# Shaping a minibinder against a FecR domain protein

A phenylalanine sits in a loop of the target, offering a broad aromatic ring for a binder to lean on. The same site includes a leucine, some threonines and several charged side chains, so a partner meets both oily and polar surface. The target is a FecR protein domain-containing protein from Treponema primitia, and the sequence used may be just one domain of it.

Target sequence: MGYWNRFFVLIFISAGGILFAQDFGTFWEVNGTVEIRSPDGTWVRAGPGDRIEKATLISSGFKSSAVISLGDSIVMLRPLTRLSLEEILQNKEGEAISLSLQTGRIRAEVSPPSGGRTDFTIRSPSAVASVRGTSFEFDTVNLRVLHGQVLYSRINGTQVPVAGGEMSYVDEIEGRVVSPFEAAAENLSLPHPMGSGSGLRGNTRDISPGTGTVGIEFAWD

Starting minibinder, 64 residues: REELIALVVNAMQDAGMTDGDEEWTEEFFPNPGPQSGPELYARLDSMTDEKLREAIAAFRARAQ

The two are predicted to dock like this:
């Protein structure tokens, strides 16, 4: 019964059972064309089993996708996604993983902190998501949590908790995080022709870049 | 600028424009449309902010 998999699957059972939760990620699955840029600036085509070093930029092309493992967590990249691995550290107490999503969309399954800790952070040009034991989708602006909880903020902004079944996003005009409560109210106001921002009053305060665009994922402002 | 590029790609994904169909890309990507992810990003990097905003709006209109 692997008929669905007969398509182009075969590969990931071949992992021989040795996955290192080390200082690198691993491509678990690659569909289509996925390329990586090493810190030395060269682009190469990625394949299943390839390692993902710190500071590697991953670019999925048209009709392309990837599944990567980062420690105990799994990240799926949709087509036209540019994601870099900023940090991956494993120590005796757990893992710290930091990603930068420049464009595109991912779905992540971050292992719950049951026997160790996983600090999983993902940044975009607009926002920061701090994740523990969650399943979520993220596209640089929109965050949808399937299970668990994510702390979502703008760069150097106040964190907003987003629970399973909820979503949040960064407002395009003011650059503020629209809380799950406000986002849910917008969804109840059917039908919206323009989507989230046009009729909803979240925050009226101005958006400032804060302490700069290179702020740390956990902002303490 | 980085935020605009990300929004263009989001709009492309929402519109199902992930297959690289040349006809739908020629409106904003003449001669011919981008053939790879890195090429797409290089072309987006060459656009003005106004062109990026136009693309966002056009691609969002297609997503409905």

All structures here were modelled, and every effect on binding is a prediction drawn from them, not a measurement.

In the starting model, the binder's first helix ran past target Pro125, Thr140, Leu80 and Arg105. Its third helix met target Leu80, Arg82 and Thr103, while its loops and second helix reached Phe62 and Lys63. In each round, a script made a substitution in the best binder so far, called the working design.

## Round 1: R60H

Binder Arg60, in the fourth helix, formed a salt bridge with target Glu172. Taken alone, the R60H variant was predicted to bind about as tightly as the working design, and it was not kept. The shorter, mostly uncharged histidine made no lasting contact with the target, which suggests that the bridge had contributed little.

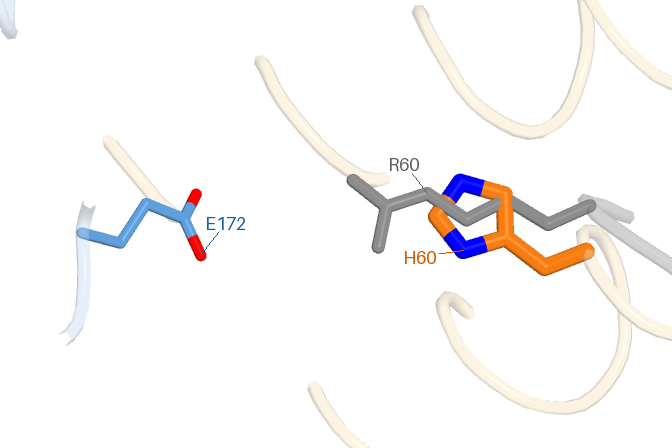
R60H near target Glu172, with the old side chain in gray, the new one in orange and the target in blue. Only one of the repeated predictions is pictured each time, with dashes for its possible hydrogen bonds; some don't hold up in repeat predictions, and the text doesn't count them.

## Round 2: R1K

Arg1, at the binder's amino terminus, had no stable contact with the target. The binder bearing R1K outperformed the working design in predicted binding and took its place. Lysine kept the positive charge and likewise stayed out of the interface, so the contacts did not explain the gain.

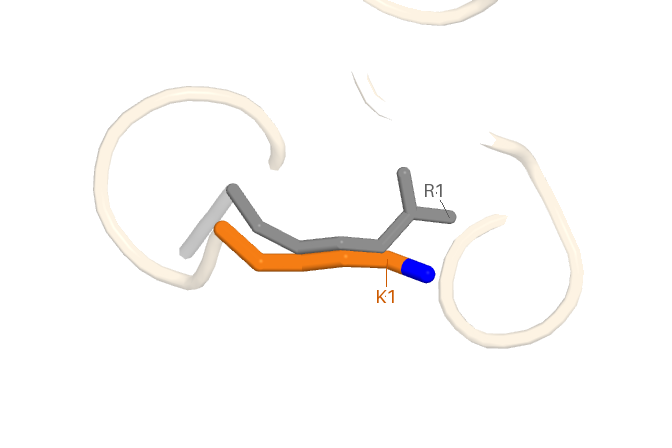
R1K, with no target residue near enough to draw.

## Round 3: Y41W

Binder Tyr41, in the third helix, lay against target Arg82 and Thr103, hydrogen bonding to Thr103 and the backbone of Leu80. The computed verdict on Y41W was neutral for binding, and tyrosine stayed. Tryptophan spread onto target Ser59, Leu80 and Thr81 and kept the bond to Thr103, but lost the backbone bond. The pocket apparently had room for a larger ring without rewarding it.

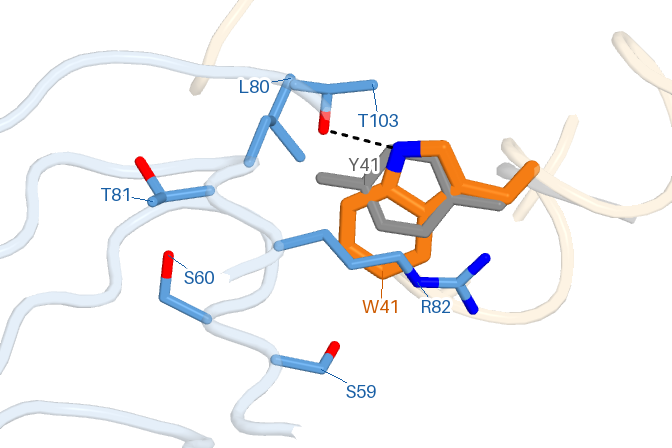
Y41W among target Ser59, Leu80, Thr81, Arg82 and Thr103.

## Round 4: V9D

Binder Val9, in the first helix, nestled against target Leu80 and Thr103. Here V9D kept predicted binding steady and was not adopted. Aspartate left Leu80, stayed on Thr103 and hydrogen bonded to the backbone of target Gly104, while binder Thr18 picked up Leu80. These gains may have offset the usual cost of putting a charge beside a hydrophobic patch.

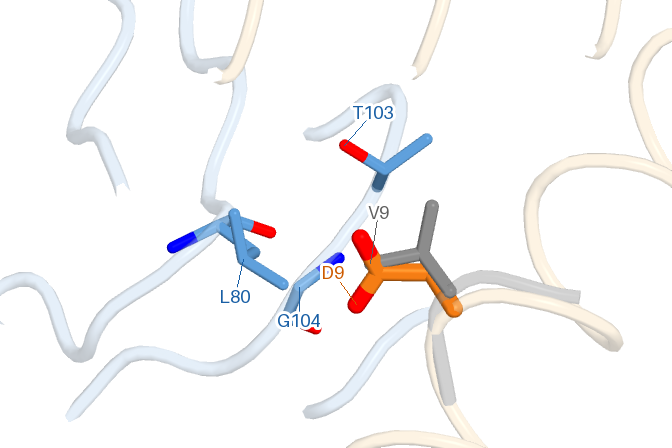
V9D beside target Leu80, Thr103 and Gly104.

## Round 5: V9A

The same valine, resting on target Leu80 and Thr103, was next trimmed to alanine. Versus the working design, V9A was modelled to bind equally well, so valine remained. Alanine only grazed target Thr103 and Gly104. Together with the aspartate result, this implied that valine's packing was dispensable.

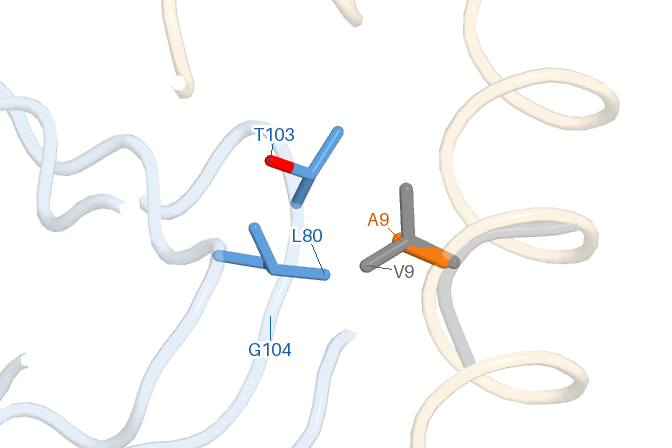
V9A with target Leu80, Thr103 and Gly104.

## Round 6: Q13E

Binder Gln13, in the first helix, hydrogen bonded to the backbone of target Pro79 and to Arg105, which it also leaned on. Adding Q13E was expected to leave binding much the same, and glutamine was retained. Glutamate still touched Arg105 but exchanged the hydrogen bonds for a salt bridge with target Arg78. A charged carboxylate cannot donate a hydrogen bond to a backbone carbonyl, and the new bridge plausibly made up the difference.

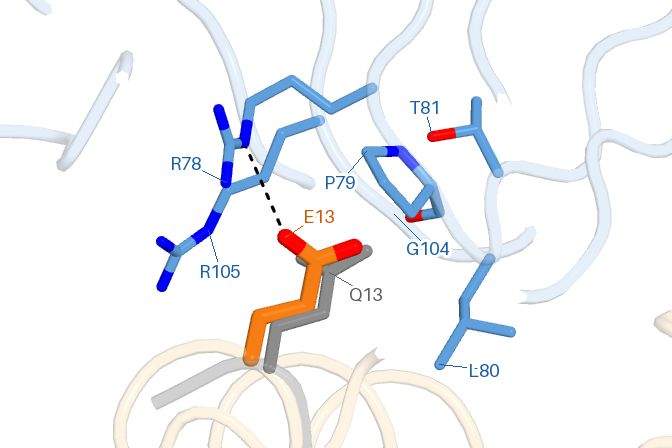
Q13E near target Arg78, Pro79, Leu80 and Arg105.

## Round 7: R60Y

Binder Arg60, still paired with target Glu172, was replaced by tyrosine. On its own, R60Y looked likely in the model to bind as tightly as the working design, which stayed unchanged. Tyrosine found no steady partner. Elsewhere, binder Asn10 bonded to target Thr140 and binder Thr18 met target Leu80, while binder Glu3 came near the like charge of Glu172. Again the Arg60 bridge seemed expendable.

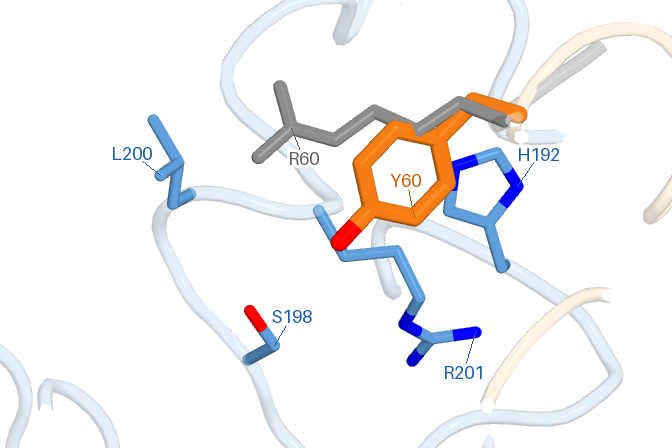
R60Y with target His192, Ser198, Leu200 and Arg201, the old binder overlaid on the new pose.

## Round 8: E26K

Binder Glu26, in the second helix, made no persistent contact with the target. The binder bearing E26K was predicted to outperform the working design, and the substitution was carried forward alongside R1K.

Lysine made no steady contact either. In fact, binder Trp24 came away from target Phe62, and binder Tyr41 lost its hydrogen bonds to target Leu80 and Thr103. Reversing the charge might have helped the binder's fold or its longer-range electrostatics, but the contacts did not account for the improvement.

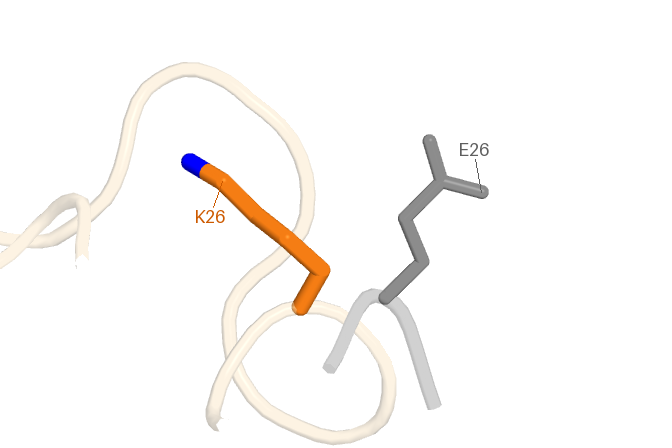
E26K, with no target residue within drawing range.

## Round 9: E3K

Binder Glu3, early in the first helix, touched target Pro125 and formed a salt bridge with Arg154. The prediction for E3K was strongly destabilizing for binding, and it was discarded.

Lysine kept the Pro125 contact and paired with target Glu172, which binder Arg60 released, but it also put a positive charge beside Arg154. Since losing the Arg60 bridge had been tolerated before, the likelier cause was turning attraction to Arg154 into repulsion. The return of binder Tyr41's hydrogen bonds did not compensate.

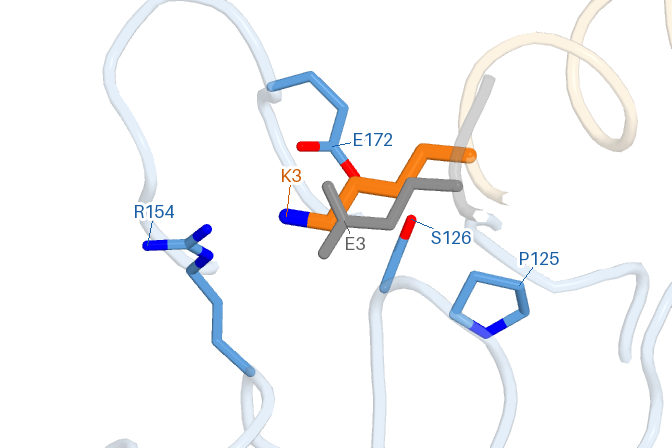
E3K among target Pro125, Ser126, Arg154 and Glu172.

## Round 10: Q13Y

In the working design, binder Gln13 now rested on target Pro79 and hydrogen bonded to its backbone. Here Q13Y lowered predicted binding and was set aside. Tyrosine preserved those interactions and added packing against target Arg105, while binder Thr18 and Tyr41 gained contacts too. The bulky ring may have fitted this polar spot awkwardly, though the contacts showed no clear fault.

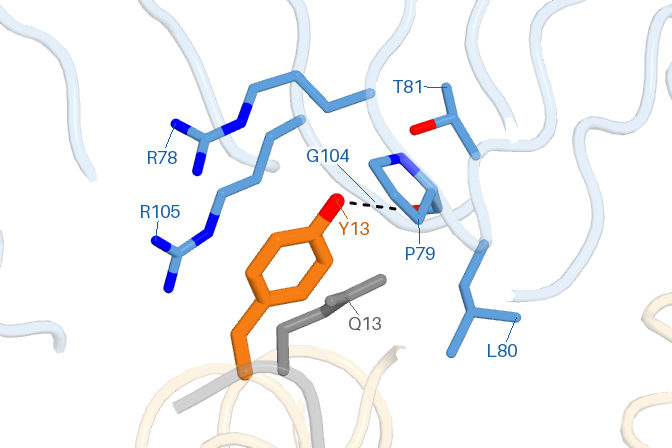
Q13Y near target Arg78, Pro79, Leu80 and Arg105.

## Round 11: W24A

Binder Trp24, in the second helix, had touched target Phe62 at the start but no longer did so consistently. Versus the working design, W24A was predicted to bind far worse, so tryptophan stayed. Alanine had no steady target contact, and binder Pro38 lost its packing against target Glu35. A large aromatic side chain often braces a small fold, so removing this one may have unsettled the binding surface from within.

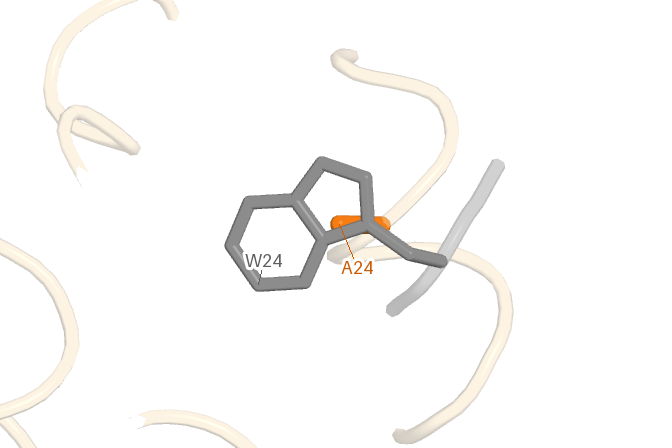
W24A, with no target residue close enough to show.

## Round 12: D21N

Asp21 lay in a binder loop, without a regular partner on the target. Adding D21N was expected to make binding weaker, and it was dropped. Asparagine had no regular partner either, leaving the result unexplained by contacts. Because the side chains are so similar in shape, the lost charge may have mattered, perhaps in steadying the approach to the second helix.

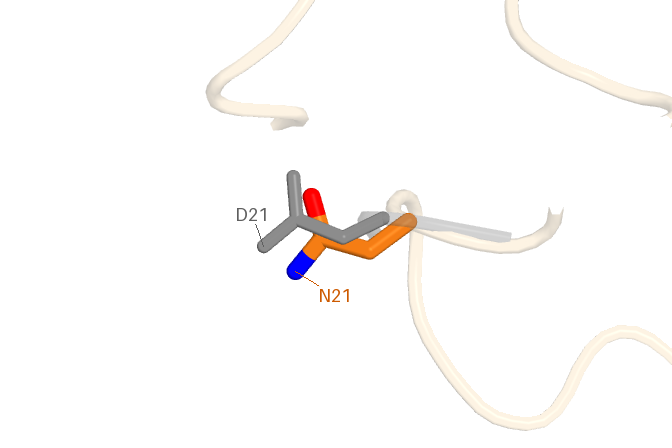
D21N, with no target residue near enough to appear.

## Round 13: K1R

Binder Lys1, which had no lasting target contact, was changed back to arginine, this time with Lys26 present. Taken alone, K1R was predicted to leave the binder holding far less tightly than the working design, so lysine remained. Arginine again stayed out of the interface. The direction agreed with round 2, but nothing in the contacts explained so large an effect.

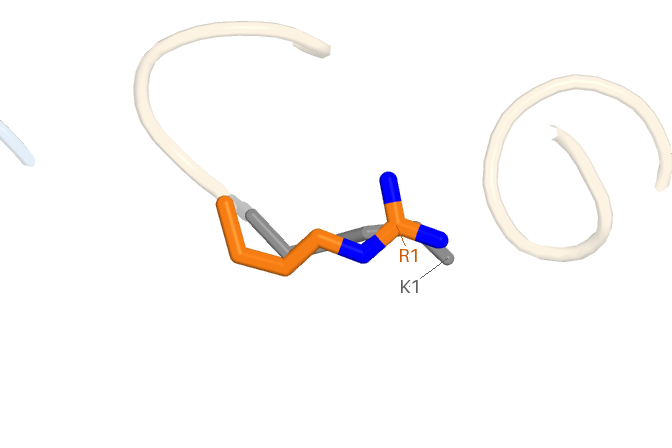
K1R, with no target residue close enough to draw.

## Round 14: E2D

Binder Glu2, at the start of the first helix, leaned on target Pro125. The binder bearing E2D performed like the working design in the predictions and did not replace it. Aspartate still reached Pro125, and binder Gln13 gained contact with target Arg105. Either length of acidic side chain seemed adequate here.

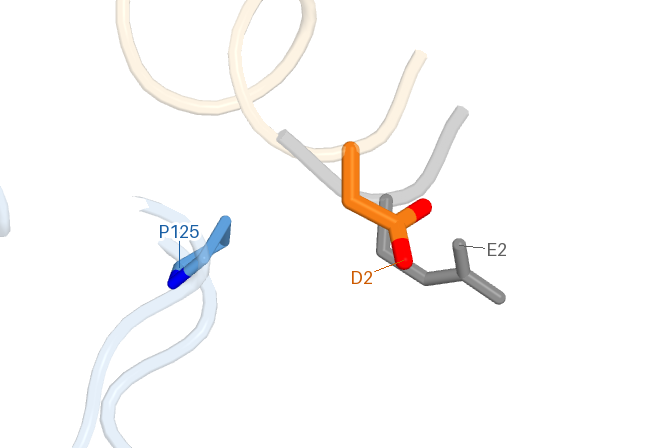
E2D beside target Pro125.

## Round 15: L40R

Binder Leu40, in the third helix, sat against target Leu80. The modelled verdict on L40R was strongly destabilizing for binding, and leucine was retained. Arginine left Leu80 and lay against target Phe62 instead. The likely cost was breaking a hydrophobic pairing while bringing a charge onto a surface poorly equipped to solvate it.

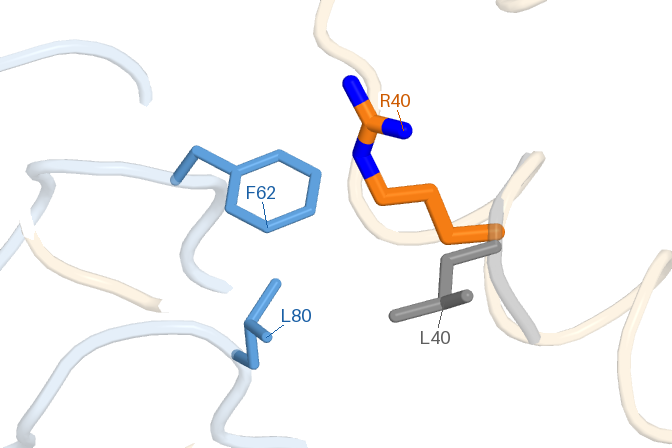
L40R with target Phe62 and Leu80.

## Round 16: Q13E

Q13E came up again, now in a working design containing Lys26, where binder Gln13 touched target Pro79 and bonded to its backbone. Here the substitution lowered computed binding and was rejected.

As before, glutamate bridged to target Arg78 and touched Arg105 at the expense of Pro79, and this time binder Tyr41 regained its hydrogen bonds. A trade that had been even in round 6 was now unfavorable, suggesting that its value depended on the rest of the binder and its pose.

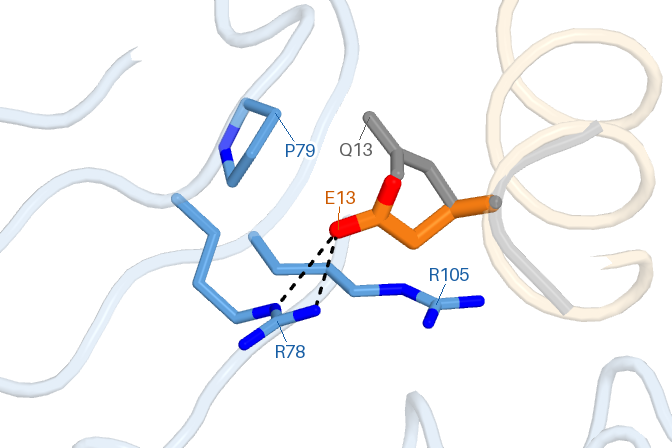
Q13E with target Arg78, Pro79 and Arg105, the old binder overlaid on the new pose.

## Round 17: P34M

Binder Pro34, in a loop, rested against target Phe62. Versus the working design, P34M was modelled to bind worse and was not kept. Methionine still met Phe62, as binder Met12 now did. Binder Gln35 also gained a backbone hydrogen bond with Phe62, and binder Ser36 bonded to target Glu35. Proline restricts backbone motion, so a looser loop may have cost more than these contacts returned.

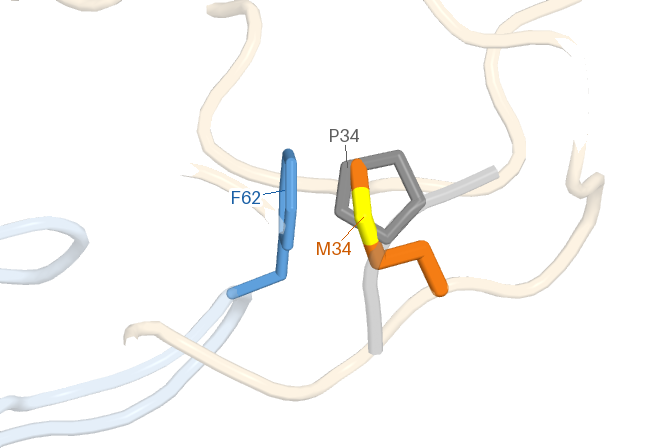
P34M beside target Phe62, the old binder overlaid on the new pose.

## The resulting design

The best design overall carried R1K and E26K. It was predicted to bind far better than the starting binder, with a confidently modelled interface, although neither new lysine steadily touched the target.

Final sequence: KEELIALVVNAMQDAGMTDGDEEWTKEFFPNPGPQSGPELYARLDSMTDEKLREAIAAFRARAQ

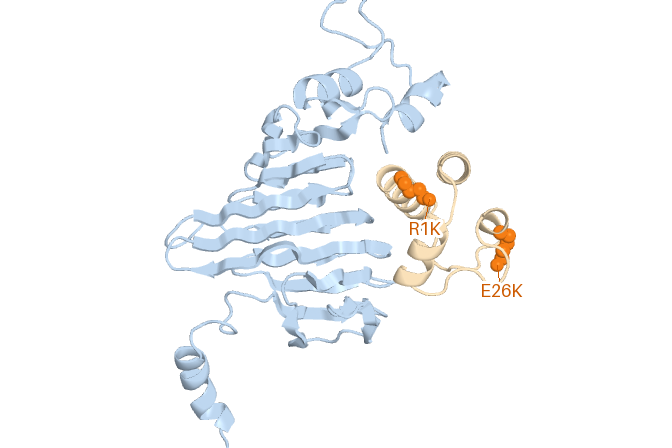
The whole final complex, with the target in pale blue, the binder in pale orange and the R1K and E26K side chains as orange spheres.

## What this target wants from a binder

At the interface, the predictions favored a hydrophobic leucine at binder position 40 against target Leu80, and an acidic residue at position 3 facing target Arg154. They also preferred proline at 34 on target Phe62, and glutamine at 13 bonding to the backbone of target Pro79. Tyrosine or tryptophan served at 41, against target Arg82 and Thr103. The final model also paired binder Asp14 with target Arg105, binder Asn10 with target Asp139, and binder Pro38 with target Trp43, but these positions went untested.

Away from the contacts, the predictions favored Lys1, Asp21, Trp24 and Lys26 in the binder, for reasons that remain uncertain. Positions 2, 9 and 60 tolerated the substitutions tried there.

The models argued most strongly against a positive charge at 3 or 40, against removing the ring at 24 and against restoring arginine at 1. They also cautioned against chasing contacts for their own sake: tyrosine at 13 and methionine at 34 each added some, yet weakened predicted binding.